# Reading the interface of a minibinder and a bacterial repressor

Our target was a bacterial metal/formaldehyde-sensitive transcriptional repressor. Its site was largely helical, combining exposed hydrophobic side chains with polar and charged ones.

Target sequence: MHTQQEKEKLLGRIRRIGGQVKAVETALDKGAECADVLHALTAARGAMNSLIVEVLEDHVRLHILDPDERPGTPKAEATQELLDVMRTYLR

Starting minibinder, 72 residues with two main helices: SKMLADYKAERKQLVKNKKMLKKDNPTIGKRLGGDEEAAKVQKLMLERIQTMIDQVTADYDVLKAWEDAKNN

The two are predicted to dock like this:
């Protein structure tokens, strides 16, 4: 269940990034100025960076946290702290 | 320009975040019992944030050069 819902969320984000890249192409074809093209490219890269962090979070949940681990164990708490610092510092 | 200021502020925040991550990682690693996969993830996190710093630095340099040339 986690994997299927996470996959669908990731695919949606990937498709949205594809739309952002297509929008850059369209803007360039219409003669947009360099600053506008750079702004659009920077926004697409920001979305890609955020997606990379989400994939890394999924890896942590799958390979460090036991899916059957009870809440509140020391390992579960330390794993959650790792996830928290990922979200806080990789922004 | 506003974009240049935004890149500069973002770089400053990322550098601060990297310092904080370097401070926090050893404590978290110890609490995870030296888990090898966690150590790999922590290394990737530091590499990731450095990549982000490099990207923003390059963006700033490119845009500044372009704006300087445009104003000639």
């Amino acid at each position: 269940m986690h994997t299927q819902q996470e996959k669908e969320k990731l695919l949606g984000r990937i498709r949205r990034i594809g739309g952002q890249v297509k929008a850059v192409e369209t803007a360039l074809d219409k003669g947009a100025e360099c600053a506008d093209v750079l702004h659009a490219l920077t926004a697409a890269r920001g979305a890609m960076n955020s997606l990379i962090v989400e994939v890394l979070e999924d890896h942590v949940r799958l390979h460090i946290l036991d899916p059957d681990e009870r809440p509140g164990t020391p390992k579960a708490e330390a794993t959650q702290e790792l996830l928290d610092v990922m979200r806080t510092y990789l922004r | 320009s506003k974009m240049l200021a935004d890149y500069k502020a973002e770089r400053k925040q990322l550098v601060k975040n990297k310092k904080m991550l370097k401070k926090d990682n050893p404590t978290i690693g110890k609490r995870l019992g030296g888990d090898e996969e966690a150590a790999k993830v922590q290394k990737l996190m530091l590499e990731r944030i450095q990549t982000m710093i490099d990207q923003v630095t390059a963006d700033y340099d490119v845009l500044k050069a372009w704006e300087d040339a445009k104003n000639n």

All structures and outcomes came from computation, and none was measured experimentally. Each variant was compared with the incumbent, the best design up to that point. Edited residues always belong to the binder, and the partners they touch to the target.

## 1. Leu21→Asp and Arg31→Met

We began in the binder's first helix, where Leu21 lay against the target's Tyr89, and Arg31 touched Ala78 and formed a salt bridge with Glu81. The variant was predicted to diminish binding. The pose shifted, Asp21 hardly reached Tyr89, and Met31 settled against Leu82. Putting a charge beside an aromatic ring and removing a salt bridge could both have contributed.

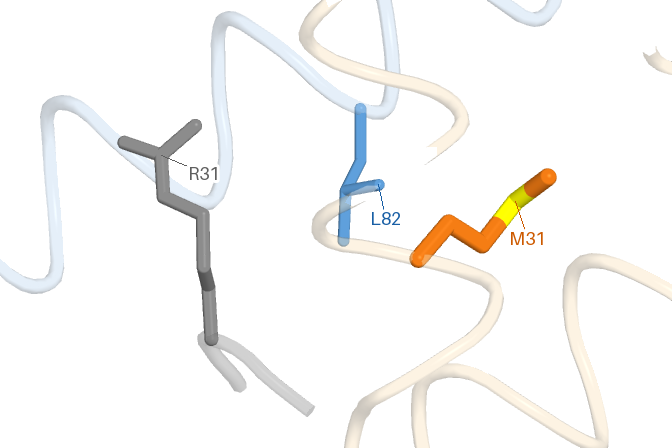
Arg31→Met near target Leu82, with the old binder laid onto the new pose; old side chains are gray, new ones orange and target residues blue. Only one of the repeated predictions is pictured each time, with dashes for its possible hydrogen bonds; the text counts only contacts that most of the models share.

## 2. Asn17→Leu and Arg31→Lys

Asn17 rested on the target's Tyr89 and hydrogen-bonded to its backbone, while Arg31 paired with Glu81. This variant was expected to be a far weaker binder, and no reliable pose emerged. Lysine kept the positive charge, whereas leucine's side chain cannot hydrogen-bond, making position 17 the likelier culprit.

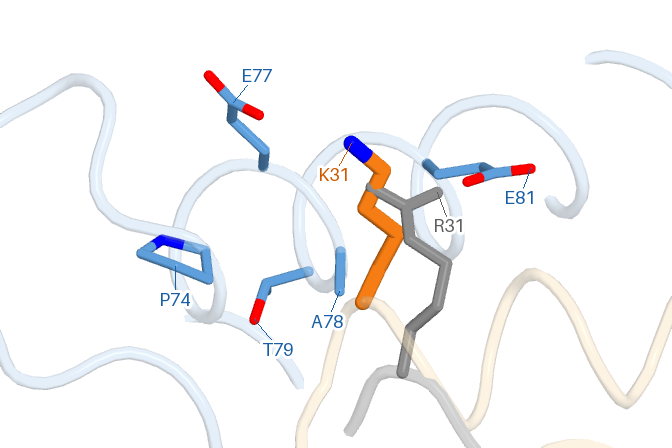
Arg31→Lys, overlaid on the earlier pose, near target Ala78 and Glu81.

## 3. Tyr7→His

In the first helix, Tyr7 both contacted and hydrogen-bonded to the target's Thr42. The edit was predicted to be neutral. Histidine only grazed Thr42, suggesting that the hydrogen bond had been worth little.

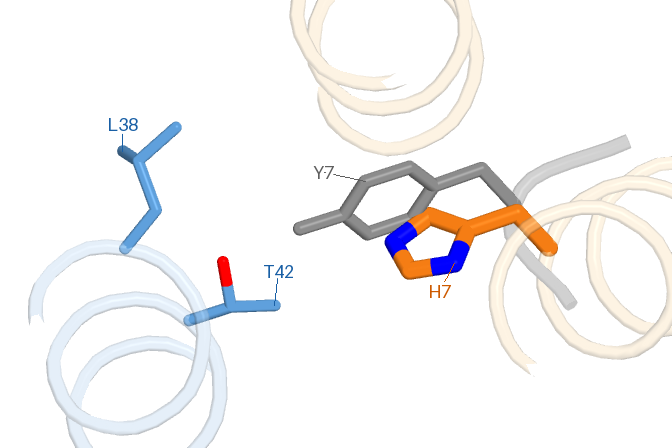
Tyr7→His beside target Leu38 and Thr42.

## 4. Leu32→Phe and Leu63→Val

Leu32 touched the target's Ala78, and Leu63, in the second helix, touched Leu38. Predicted binding was essentially unchanged. Phe32 spread across Ile64, Ala78, Thr79 and Leu82, while Val63 had no lasting partner. A gain and a loss may have cancelled.

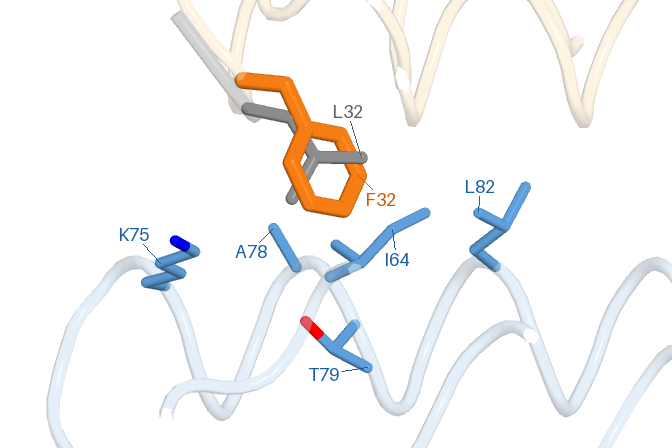
Leu32→Phe among target Ile64, Ala78, Thr79 and Leu82.

## 5. Tyr7→Phe, Asp24→His and Asn25→Leu

Tyr7 and Asp24 hydrogen-bonded to the target's Thr42 and Tyr89, respectively, while Asn25 had no stable contact. Together, the edits were predicted to boost binding, and all three entered the incumbent.

Phe7 still lay on Thr42, His24 met Val85, and Leu25 brushed Leu82 and Val85. The binder's Asn17 also gained a hydrogen bond to the backbone of the target's Arg91. Less polar side chains probably suited this hydrophobic surface, though no single edit could claim the credit.

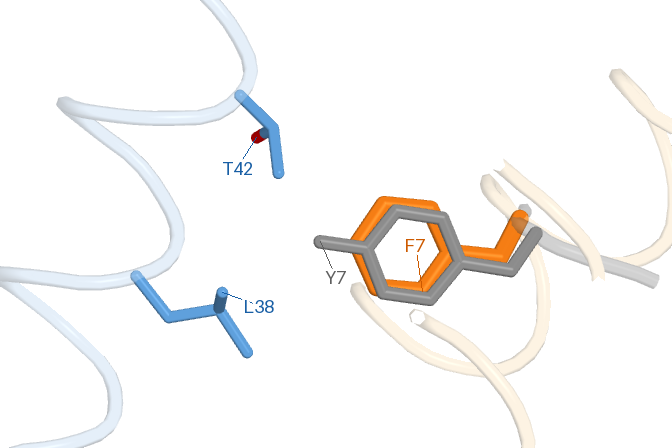
Tyr7→Phe beside target Leu38 and Thr42.

## 6. Met3→Thr and Asp54→Glu

Met3, in the binder's opening loop, leaned on the target's Leu38 and His39; Asp54, in the second helix, had no regular partner. The result was a better predicted binder, and both edits were carried forward. Neither new residue held a contact, so the contacts did not explain the gain.

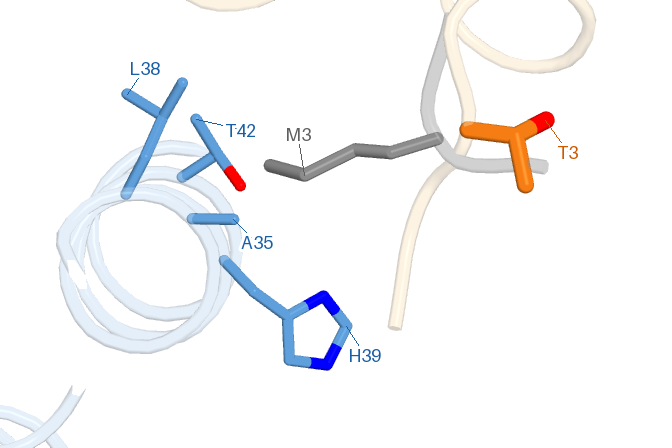
Met3→Thr near target Leu38 and His39.

## 7. Arg48→Gln

Arg48, in the second helix, hydrogen-bonded to the target's Asn49 and lay against Ile52 and Leu90. This single edit was predicted to be beneficial, and it joined the incumbent.

Glutamine kept all three partners. Elsewhere, the binder's Ser1 gained a hydrogen bond to Asp36, its Leu44 reached Leu56, and its Met52 reached Asn49. A shorter, uncharged side chain may have fitted this partly hydrophobic spot better, letting the helix settle.

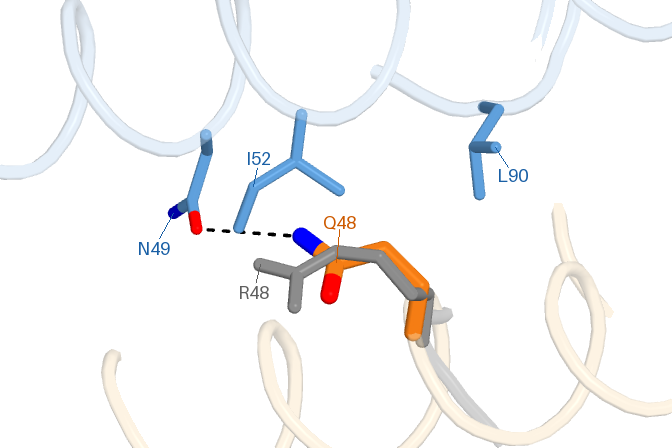
Arg48→Gln among target Asn49, Ile52 and Leu90.

## 8. Lys2→Tyr, Glu37→Tyr and Asp59→Asn

Lys2 skimmed the target's His39 and Thr42, Glu37 hydrogen-bonded to His59 and touched Ile64, and Asp59 formed a salt bridge with Arg45. The combination was predicted to be deleterious. Tyr2 met Thr42, Tyr37 covered His59, His63 and Ile64, and Asn59 hydrogen-bonded to Thr42 and Arg45. The added aromatic packing perhaps could not repay the lost charge pair and His59 hydrogen bond.

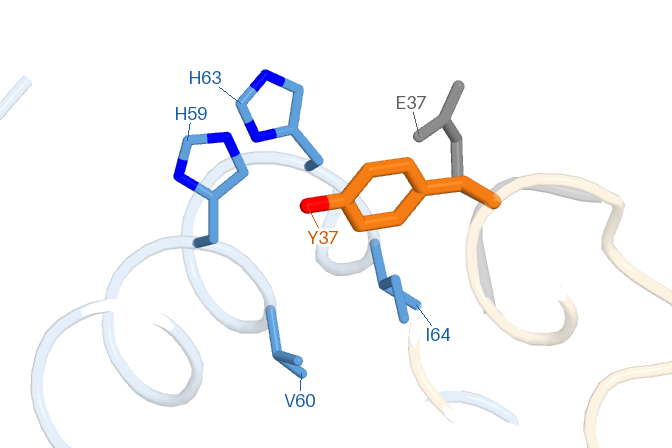
Glu37→Tyr beside target His59, His63 and Ile64.

## 9. Leu21→Met, Leu25→Ile and Leu32→Lys

These three leucines faced the target's Tyr89, the Leu82/Val85 patch and Ala78, respectively. We obtained a poorer predicted binder. Met21 reached Val85, Tyr89 and Leu90, but Ile25 only brushed Val85 and Lys32 made no lasting contact. The binder's Asn17 also lost its hydrogen bond to the Tyr89 backbone. That loss, or the charge replacing a hydrophobic contact at 32, may have outweighed methionine's reach.

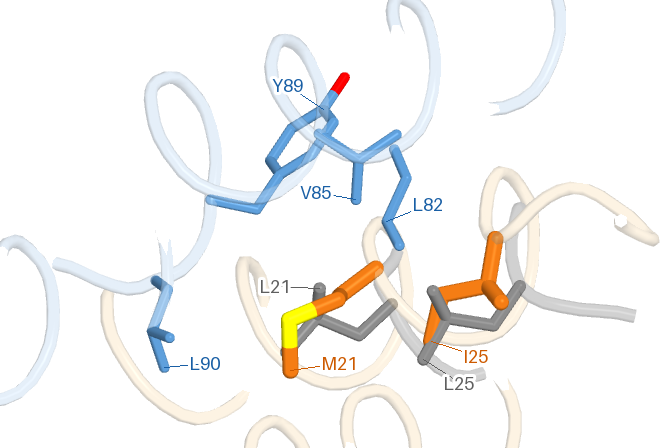
Leu21→Met and Leu25→Ile near target Val85, Tyr89 and Leu90.

## 10. Asp35→Leu, Gln48→His and Asp59→Met

Asp35, in the loop between the helices, lightly touched the target's Ile64 and Lys75. Gln48 hydrogen-bonded to Asn49, and Asp59 paired with Arg45. These edits were predicted to diminish binding. Leu35 remained peripheral, His48 kept its neighbors without the hydrogen bond, and Met59 simply rested on Thr42 and Arg45. Two polar interactions had given way to plain packing, a plausible cost.

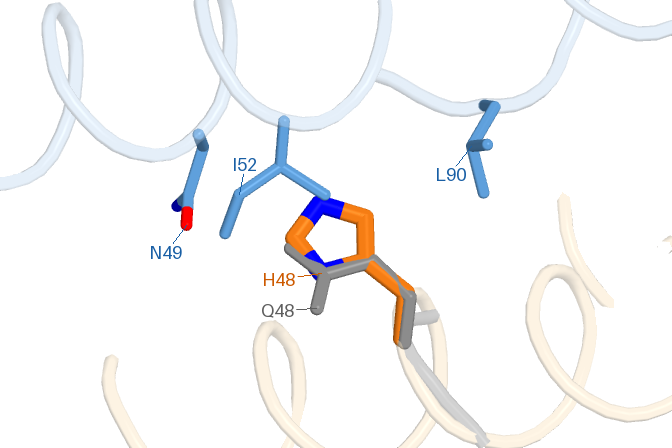
Gln48→His among target Asn49, Ile52 and Leu90.

## 11. Arg31→Lys

Here the edit came alone, at the arginine that touched the target's Ala78 and paired with Glu81. It was predicted to be neutral. Lysine lost Ala78 but kept the salt bridge, so either positive side chain seemed adequate. This strengthened the suspicion against Leu17 in variant 2.

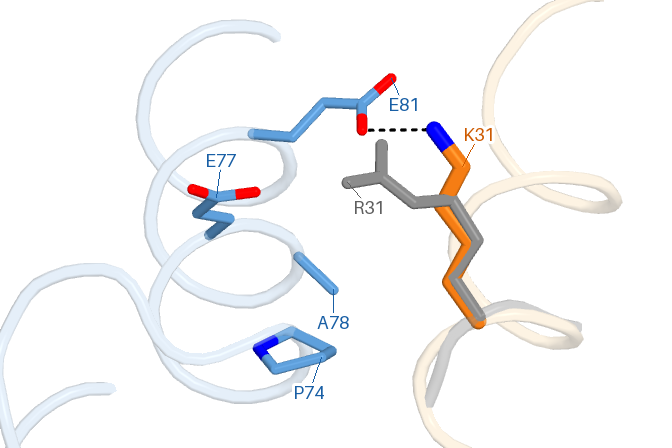
Arg31→Lys near target Ala78 and Glu81.

## 12. Val15→Lys, Leu32→Met and Asp59→Ala

Val15 had no stable partner, Leu32 touched the target's Ala78, and Asp59 paired with Arg45. The variant was expected to be a weaker binder. Lys15 stayed out of contact, and Met32 added Thr79 and Leu82. Ala59 could not engage Arg45, and the binder's Gln55 lost its hydrogen bond to that arginine too. Leaving Arg45 without these partners was the likely cost.

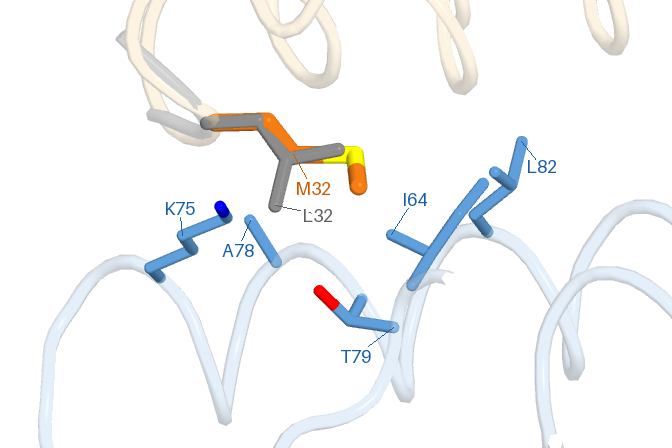
Leu32→Met among target Ala78, Thr79 and Leu82.

## 13. Gln48→Arg and Val56→Ile

Gln48 sat among the target's Asn49, Ile52 and Leu90, while Val56 grazed Arg45. The pair was predicted to be deleterious. Both positions kept their partners, but the binder's Leu44 and Met52 lost the contacts gained in variant 7. That mirror image pointed toward the returning arginine, although Ile56 might have contributed.

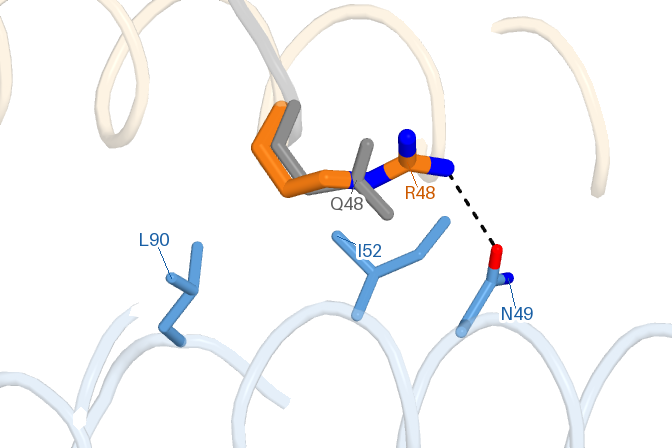
Gln48→Arg among target Asn49, Ile52 and Leu90.

## 14. Asn17→Leu and Leu32→Lys

Asn17 now hydrogen-bonded to the backbone of the target's Tyr89 and Arg91, and Leu32 touched Ala78. This was a far poorer predicted binder, with no trustworthy pose. Variant 9 had kept a pose despite Lys32, whereas both Leu17 variants lacked one, suggesting that a polar side chain at 17 helped anchor the target's C-terminus.

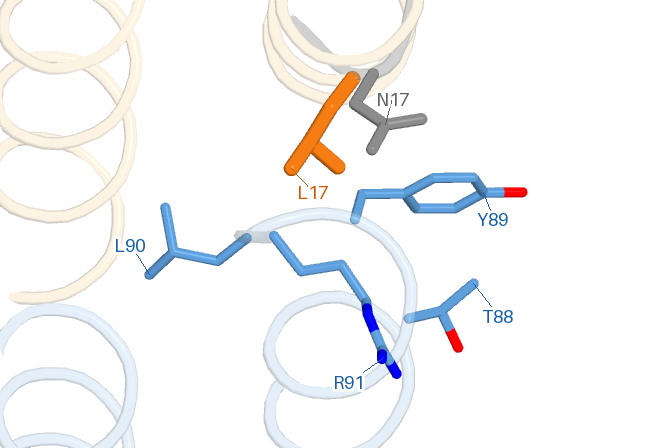
Asn17→Leu, overlaid on the earlier pose, near target Tyr89 and Arg91.

## 15. Lys2→Asn and Asn17→Glu

Lys2 lightly touched the target's His39 and Thr42, while Asn17 held the backbone at Tyr89 and Arg91. The edits were predicted to diminish binding. Asn2 lost contact; Glu17 stayed on Tyr89 and formed a salt bridge with Arg91, but made neither backbone hydrogen bond. The charge pair may have preserved the pose without fully replacing asparagine's amide.

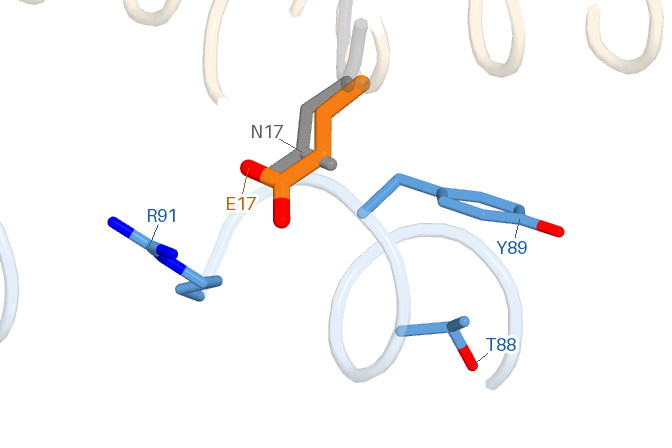
Asn17→Glu beside target Tyr89 and Arg91.

## 16. Leu14→Val, Gln42→Glu and Met45→Ile

Leu14 and Gln42 grazed the target's Arg91 and Leu82, respectively, while Met45 nestled against Leu82, Met86 and Leu90. Predicted binding stayed about level. Val14 remained marginal, Glu42 lost contact, and Ile45 kept Met86 and Leu90. The hydrophobic patch apparently tolerated a shorter, branched side chain.

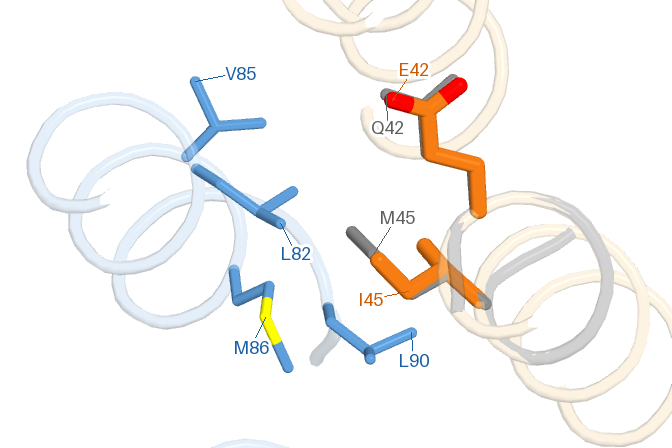
Met45→Ile and Gln42→Glu near target Leu82, Met86 and Leu90.

## The resulting design

Variant 7 was the overall best, carrying Met3→Thr, Tyr7→Phe, Asp24→His, Asn25→Leu, Arg48→Gln and Asp54→Glu. It was a far better predicted binder than the start, with a confidently modelled interface.

Final sequence: SKTLADFKAERKQLVKNKKMLKKHLPTIGKRLGGDEEAAKVQKLMLEQIQTMIEQVTADYDVLKAWEDAKNN

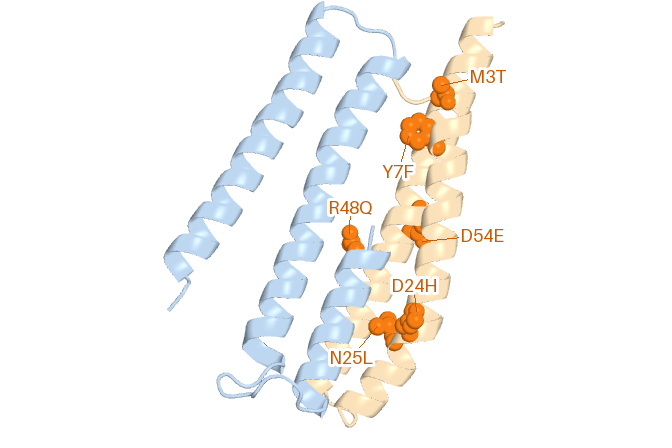
The final complex, with the target pale blue, the binder pale orange and side chains that differ from the start as orange spheres.

## What this target wants

The predictions favored a hydrophobic center. Binder Met20 and Leu21 covered the target's Tyr89, Ile28 covered Leu82 and Val85, and Met45 met Leu82, Met86 and Leu90. Binder Phe7 lay on Leu38 and Thr42, while Val41 and Leu44 met Val60 and Leu56.

Around that center, they favored matched polar groups on the binder: asparagine at 17 for the target's C-terminal backbone, glutamine at 48 for Asn49, aspartate at 59 for Arg45, and arginine or lysine at 31 for Glu81.

They argued most strongly against leucine at 17, and also against arginine at 48. Charges at 21 or 32 and loss of the acid at 59 appeared only in poorer variants, though always alongside other edits. Wider packing never brought a predicted gain when polar anchors were given up with it at 17, 48 or 59.